The target is a YolD-like family protein from Bacillaceae: MIRDRGLKKWKGFFMPEHISMLNKCYVDGKKLKKPVIDEQEFEEIGVIVMESLNYLVQIKLTVWQEGYFKYHSGVVSKVDQLMKYILLEIEGRNERIMIGNITGAERI

The starting binder is a nanobody (VHH): QLQLVESGGGLVQAGGSLRLSCTASGSISQMGWFRQGPGKEREFVAVINWDLGDTYYVDSVKGRFTISRDNAKNTLYLQMNSLKSEDTAVYYCAAITKFPILERYWGKGTRVTVSS

Here is the predicted structure of the unmutated complex.
């Protein structure tokens, strides 16, 4: 069982700006509509991402990509706040995922 | 880039003790120990927040293992007491760099074998 201590300093990791950006992007043509993600949902995503980084918790991310939602499962190896992406390690390879495209996260 | 050098592994009888060490080459925000037993995936053991000193342990090692640090030597320790055969594994030091780029780095591992 992994405790949430130390992860609380990451509160606000996914800024409200990310929520607004996601809401603006996609109701054109045949693309899927992105869900509205509020500040609390972004904070919860941030906690889960940081648990994965710190404790190797396997997680499933919901990622909006090219007008569709895709799912990626793995363990976070890097969170880059300057370039705004994470690396998700999937079977020994790293997948680069832009933080602004993450719409959900859950522990596996 | 960040380098971690572990030491202290070995063969020990059940009920015995070992102390692992890991020295980091640079700035860190968190360090910890993970282990990988035969045929198993790497699992969390213990972690310490470098500046605050807060610690967390997996339940199976609480009361037997103690994680600690020496800030002056940039060195992490794991004191392992009352060892069990289930503790047999390669133990890996891990460290996470400081904000704004949080990246996990691994040591090469040190083998701990607990004989019954």
């Amino acid at each position: 069982m992994i405790r949430d201590r130390g992860l609380k300093k990451w509160k606000g990791f996914f800024m409200p700006e990310h929520i607004s950006m996601l809401n603006k992007c996609y109701v054109d043509g045949k693309k899927l509509k992105k869900p509205v993600i509020d500040e609390q949902e972004f904070e919860e995503i941030g906690v889960i991402v940081m648990e994965s980084l710190n404790y190797l918790v396997q997680i499933k991310l919901t990622v909006w990509q090219e007008g569709y939602f895709k799912y990626h499962s793995g363990v976070v190896s890097k969170v880059d706040q300057l370039m705004k992406y994470i690396l998700l390690e999937i079977e020994g390879r790293n997948e680069r995922i832009m933080i602004g495209n993450i719409t959900g996260a859950e522990r596996i | 880039q960040l380098q971690l050098v572990e030491s202290g592994g070995g063969l020990v009888q059940a009920g015995g003790s070992l102390r692992l060490s890991c020295t980091a080459s640079g700035s860190i925000s968190q360090m910890g120990w993970f282990r990988q037993g035969p045929g198993k995936e790497r699992e969390f053991v213990a972690v310490i927040n470098w500046d605050l000193g807060d610690t967390y342990y997996v339940d199976s090692v609480k009361g037997r293992f103690t994680i600690s640090r020496d800030n002056a030597k940039n060195t992490l320790y794991l004191q392992m007491n009352s060892l069990k055969s289930e503790d047999t594994a390669v133990y890996y030091c891990a460290a996470i760099t400081k904000f704004p780029i949080l990246e996990r780095y691994w040591g090469k591992g040190t083998r701990v074998t607990v004989s019954s």

Residues are numbered sequentially along each chain, not by an antibody scheme. All structures and changes in binding described here come from computation, not experiment.

The site on the target comprises a helix carrying M50, L53, N54 and Y55, the adjoining L56, a strand from V75 to D80 that leads into Q81 and L82, and a charged N-terminal segment. The binder's framework residues F34, R42, F44 and V47, along with W106, gather around target Y55 and L56. Its CDR3 loop runs beside the strand, where binder P100, L102 and R104 form backbone hydrogen bonds with target Q81, V79 and S77, respectively. The starting binder is the initial running best, and each design is built on the running best of the moment.

The first design is Q30L/L102I/R104G. Binder Q30 grazes target N54, L102 rests against target W10 and M50, and the R104 side chain hydrogen-bonds to the backbone of target L53 and V76. By the model's reckoning, the variant is a far weaker binder than the running best. No reliable pose emerges. Losing the arginine's bonds is a plausible cause, but the three mutations cannot be separated.

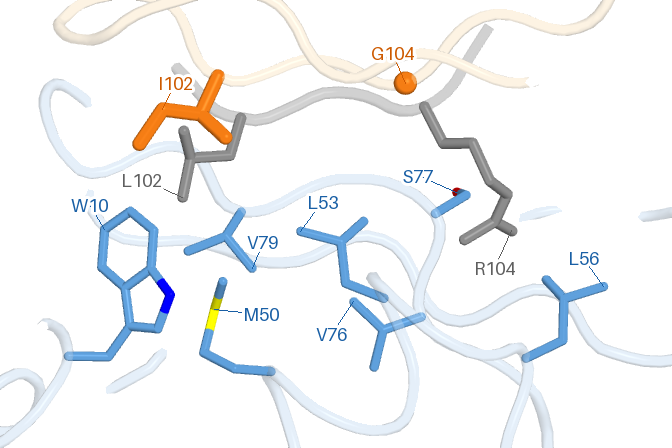
R104G and L102I are laid onto the earlier pose near target M50, L53, V76 and V79, with old side chains gray, new ones orange and target residues blue. Each close-up shows one of several predicted models, with close polar atoms joined by dashes; a bond that most other predictions lack is treated as absent in the text.

Next comes Q30W/F99L/R104Y, which alters binder Q30 and R104 again, together with F99, whose ring lies against target Q81. This mutant is classified as strongly affinity-reducing in the prediction. Its placement is uncertain. Tyrosine probably cannot reproduce arginine's hydrogen bonding, although the other mutations may contribute.

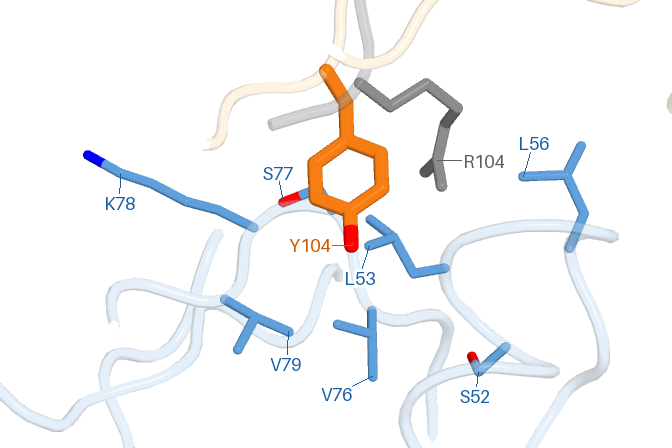
R104Y is laid onto the earlier pose near target L53, L56, V76 and S77.

F99G alone removes the ring that meets target Q81. Predicted affinity improves, and F99G is carried forward. G99 only brushes target K9. Elsewhere, binder Q30 gains a hydrogen bond to target N54 and I101 reaches target K78, while R104 loses its packing against target S77. Glycine's flexibility may let the loop settle more comfortably.

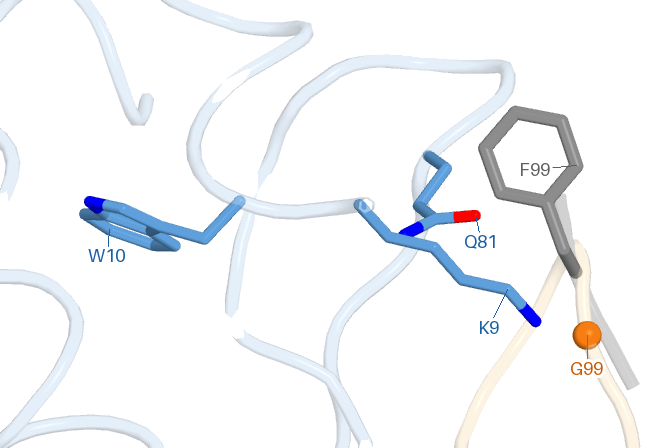
F99G is shown with target K9, W10 and Q81.

E103R reverses the charge of a side chain lying against target K78. If the binder takes on this mutation, its engagement is expected to be impaired. R103 still touches the lysine, but the positive charges now sit close together and probably repel.

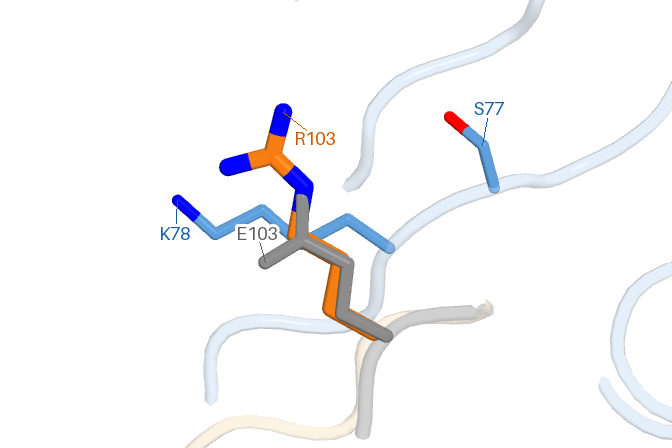
E103R is shown with target S77 and K78.

P100V replaces a proline that bonds to the backbone of target Q81 and leans on target L82. The model rates the variant about as good a binder as the running best, so proline stays. Valine gives up the packing but keeps the backbone bond, which may be the more important interaction.

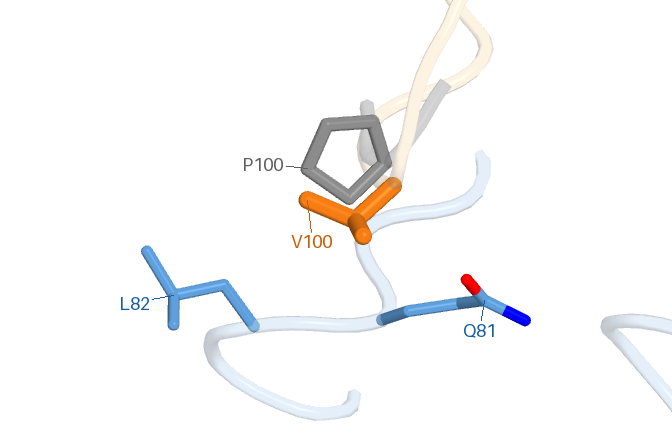
P100V is shown with target Q81 and L82.

N49R lengthens a residue in marginal contact with target R5. The predicted classification is affinity-neutral, and the mutation is not kept. R49 finds no lasting partner, so little seems to be gained or lost.

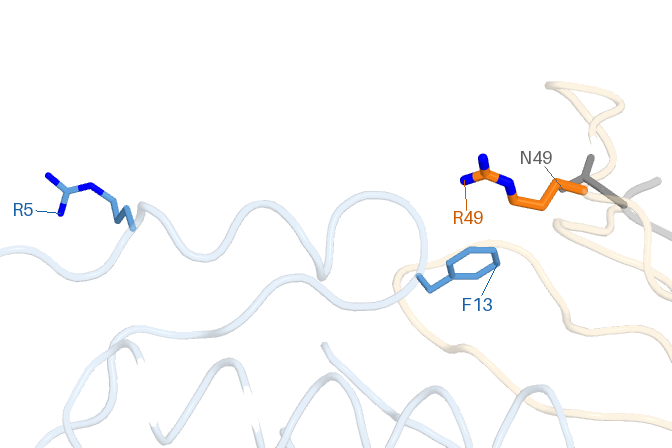
N49R is shown with target R5 and F13.

R104L changes only the arginine that bonds to the backbone of target L53 and V76 and rests on target L56. Computed affinity shows a steep decline from the running best. The variant has no dependable pose. Leucine offers hydrophobic bulk but no side-chain hydrogen-bond donors, suggesting that arginine's polar link between the target's helix and strand is what matters.

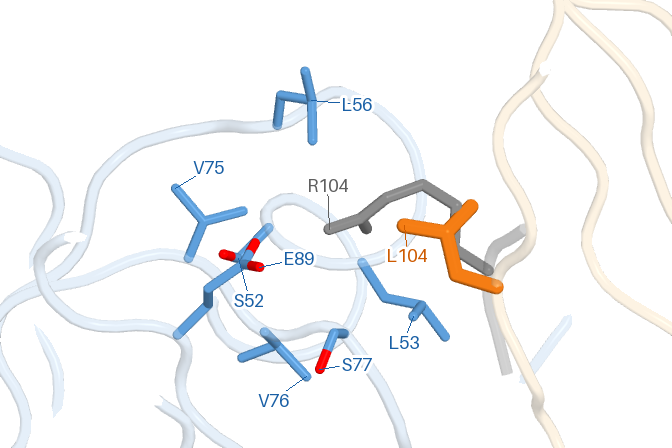
R104L is laid onto the earlier pose near target L53, L56 and V76.

In T55F/I96H/L102V, binder T55 starts with no stable contact, I96 sits against target L53 and N54, and L102 touches target L53 while pairing with target V79. With these mutations, engagement is predicted to be severely impaired. The complex cannot be modelled with confidence. Disturbed hydrophobic packing around target L53 is one possible cause, though no single mutation can be blamed.

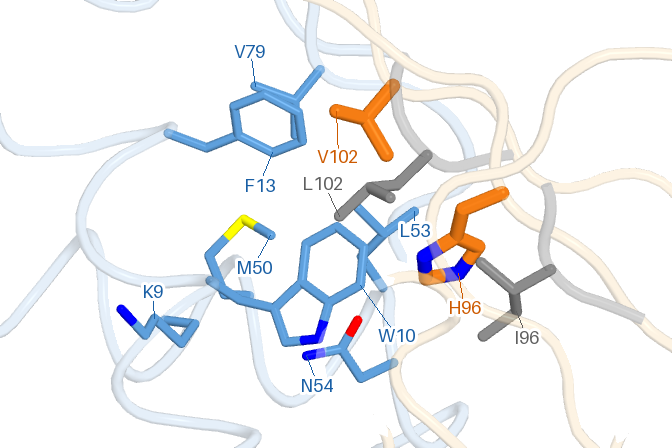
L102V and I96H are shown with target M50, L53, N54 and V79.

S29Y puts an aromatic ring where serine has no regular partner. By the model's reckoning, this is a stronger binder, and it becomes the running best. Y29 only skims target R5, G6 and N54. However, binder Q30 now lies against target N54 and bonds to its backbone, while binder I96 loses contact with that residue. The benefit may therefore be indirect.

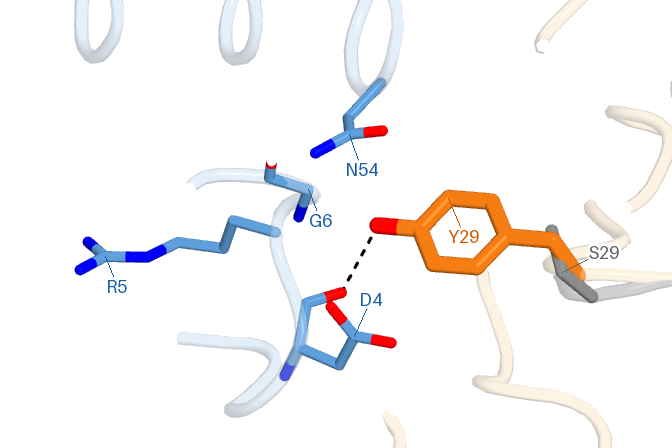
S29Y is shown with target D4, R5, G6 and N54.

Q30L/N49R/I101W changes that glutamine, the unengaged binder N49, and I101, which lies across target K78, D80 and L82. The prediction classes the mutant as strongly affinity-reducing. No trustworthy pose is found. Tryptophan may be too large for its place on the strand, and leucine cannot make glutamine's hydrogen bond, but this design alone cannot distinguish the effects.

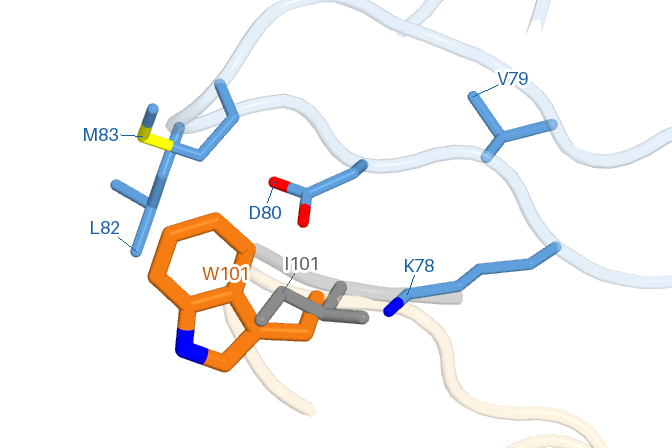
I101W is laid onto the earlier pose near target K78, D80 and L82.

D54Q removes a negative charge from a binder position with no persistent target contact. Predicted affinity shows no real departure from the running best, which is retained. Glutamine is equally unengaged, consistent with a position outside the interface.

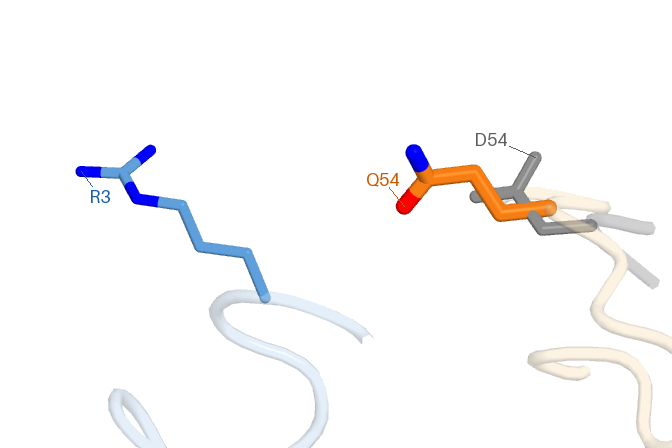
D54Q is shown with target R3.

L102D introduces a charge where leucine, in the running best, both touches target V79 and pairs with its backbone. Engagement is expected to be greatly impaired. Yet D102 keeps the backbone bond and forms salt bridges with target R5 and K9, and binder D54 gains one with target R3. These probably cannot repay the cost of putting a carboxylate beside a hydrophobic surface. Binder Q30 also loses its bond to the backbone of target N54.

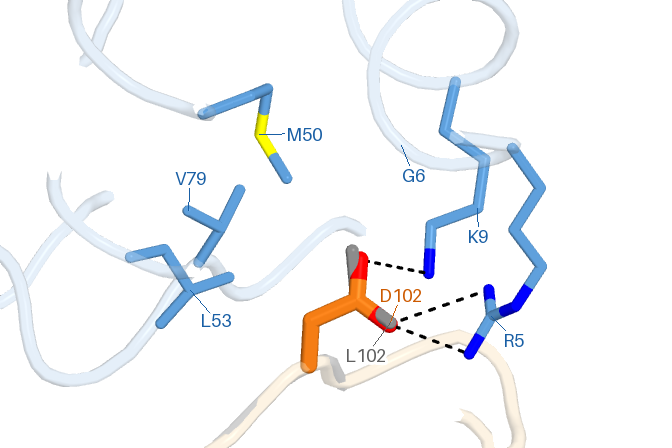
L102D is shown with target R5, K9, M50, L53 and V79.

Q30L/N49R/I101S again replaces the glutamine at target N54 and the free binder N49, this time with serine for the isoleucine spanning target K78, D80 and L82. The model finds it about as good a binder as the running best, and it is not adopted. L30 rests on target N54, and S101 makes only glancing contacts. New salt bridges, from binder R49 to target D4 and binder E103 to target K78, may offset the lost packing. Only position 101 differs from Q30L/N49R/I101W, which implicates tryptophan in that design's decline.

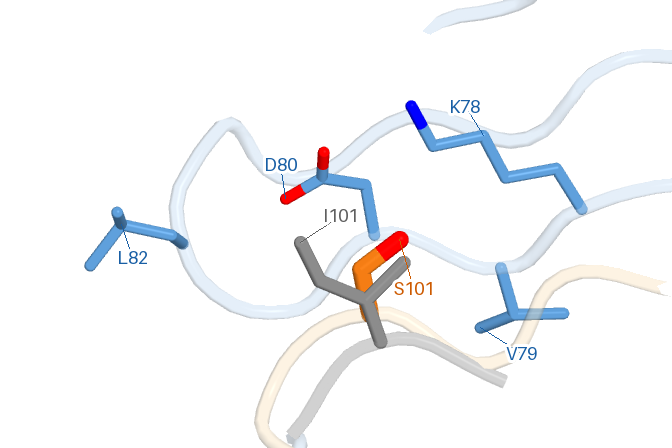
I101S is shown with target K78, V79, D80 and L82.

Q30S shortens the side chain that lies against target N54 and bonds to its backbone. The mutant is computed to be affinity-neutral, and glutamine stays. Serine still hydrogen-bonds to target N54, and binder I96 regains contact there, which may compensate for the smaller side chain.

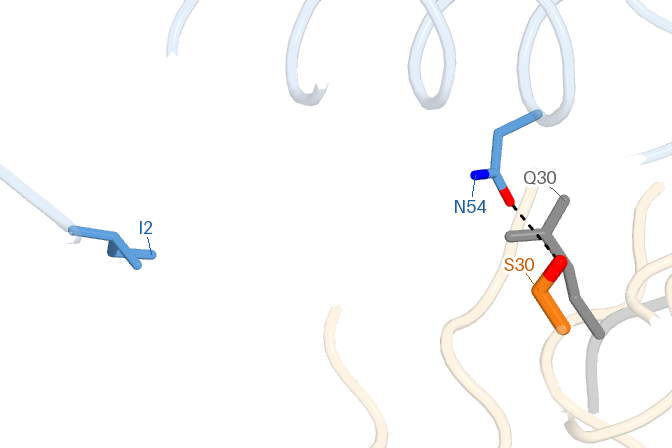
Q30S is shown with target I2 and N54.

N49S shrinks a residue that has no settled partner. Predicted affinity is essentially unchanged, and the running best stands. Although binder Y56 picks up a contact with target I2, serine itself stays unengaged, which probably explains the tolerance.

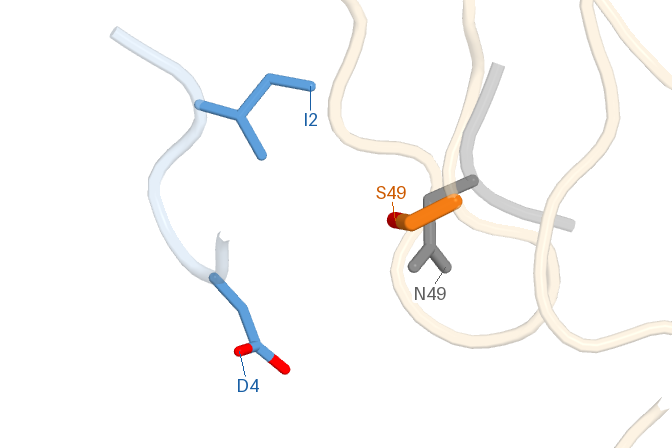
N49S is shown with target I2 and D4.

V47P alters a framework valine that presses against target Y55. If the binder takes on this proline, its engagement is predicted to suffer greatly. P47 scarcely reaches target R5 and Y55, and binder Q30 loses its bond to the backbone of target N54. Lacking a backbone NH, proline may distort the framework strand as well as loosening the packing.

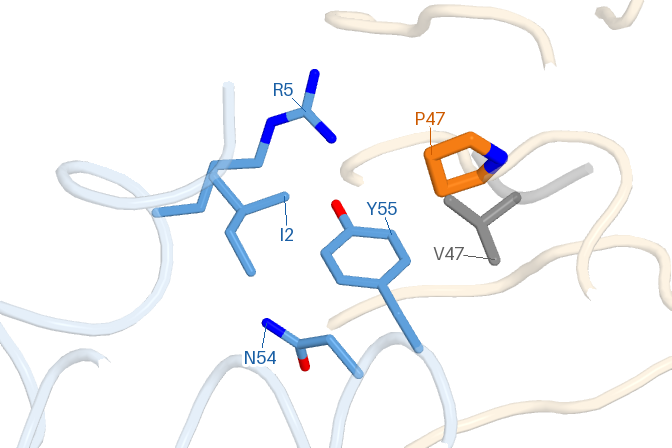
V47P is shown with target I2, R5, N54 and Y55.

L102V, now on its own, shortens the leucine lying against target V79. By the model's reckoning, the variant binds far more weakly than the running best. Valine retains the backbone bond, but its side chain meets target K9 and L53 instead, and binder Q30 loses its hold on target N54. Hydrophobicity alone appears insufficient, and leucine's reach and shape probably matter too.

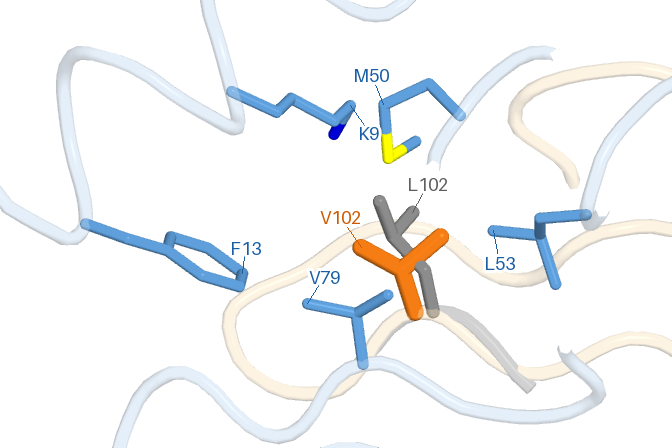
L102V is shown with target K9, M50, L53 and V79.

R104T substitutes a small polar residue for the arginine linking the backbones of target L53 and V76. The predicted classification is strongly affinity-reducing. No convincing pose results. Threonine can donate a hydrogen bond, but is presumably too short to bridge helix and strand.

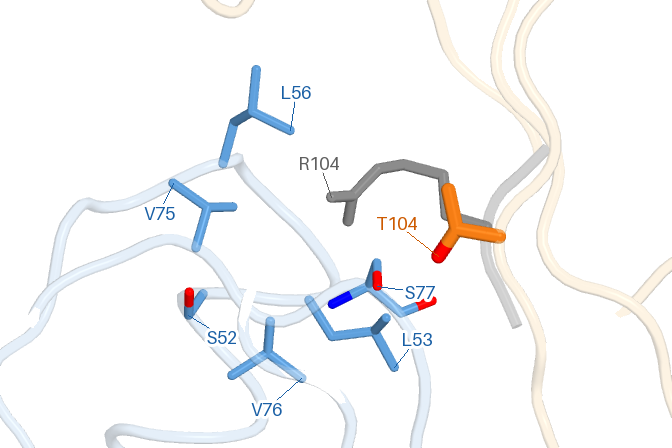
R104T is laid onto the earlier pose near target L53, L56 and V76.

Y29K/N49K/D54E replaces the tyrosine that skims target R5, G6 and N54, along with two binder residues that lack stable contacts. Predicted affinity improves over the running best, and all three mutations are kept. K49 forms a salt bridge with target D4, which binder Y56 now also touches, while K29 and E54 have no lasting partners. The bridge may help, but R49 made the same pairing in a design with no net gain, and no variant isolates any of these mutations.

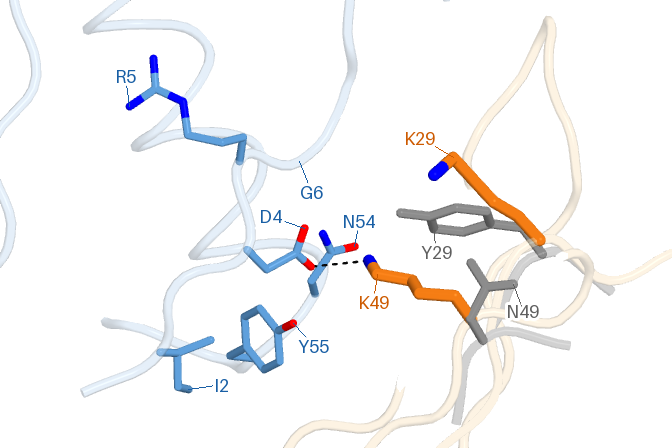
Y29K and N49K are shown with target I2, D4, R5 and N54.

This design, S29K/N49K/D54E/F99G relative to the start, is the best overall. Its interface is modelled with confidence, and it is predicted to bind far better than the starting nanobody. Its sequence is: QLQLVESGGGLVQAGGSLRLSCTASGSIKQMGWFRQGPGKEREFVAVIKWDLGETYYVDSVKGRFTISRDNAKNTLYLQMNSLKSEDTAVYYCAAITKGPILERYWGKGTRVTVSS

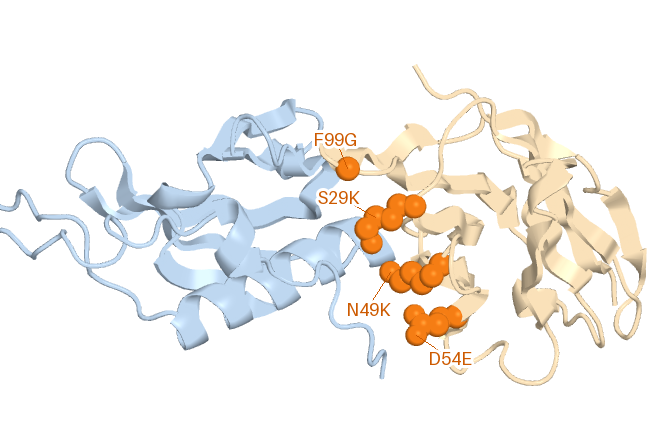
The whole final complex shows the target in pale blue and the binder in pale orange, with side chains that differ from the start as orange spheres.

Against this target, the predictions favor a CDR3 whose backbone pairs with target S77, V79 and Q81, anchored by binder R104 and L102. Position 104 calls for arginine's long reach and hydrogen-bond donors, and position 102 for leucine's hydrophobic fit near target M50 and V79. Every replacement tried at either position comes with a large predicted loss. The models also favor an intact framework patch around target Y55 and L56, with valine rather than proline at binder position 47, and glutamate rather than arginine at position 103, beside target K78.

The binder's periphery allows more freedom. Glycine is preferred to phenylalanine at 99, positions 30, 49, 54 and 100 tolerate substitution, and the best combination has lysines at 29 and 49, the latter facing target D4. The predictions argue against a side chain as bulky as tryptophan at 101, and against trading the hydrophobic contact at 102 for salt bridges.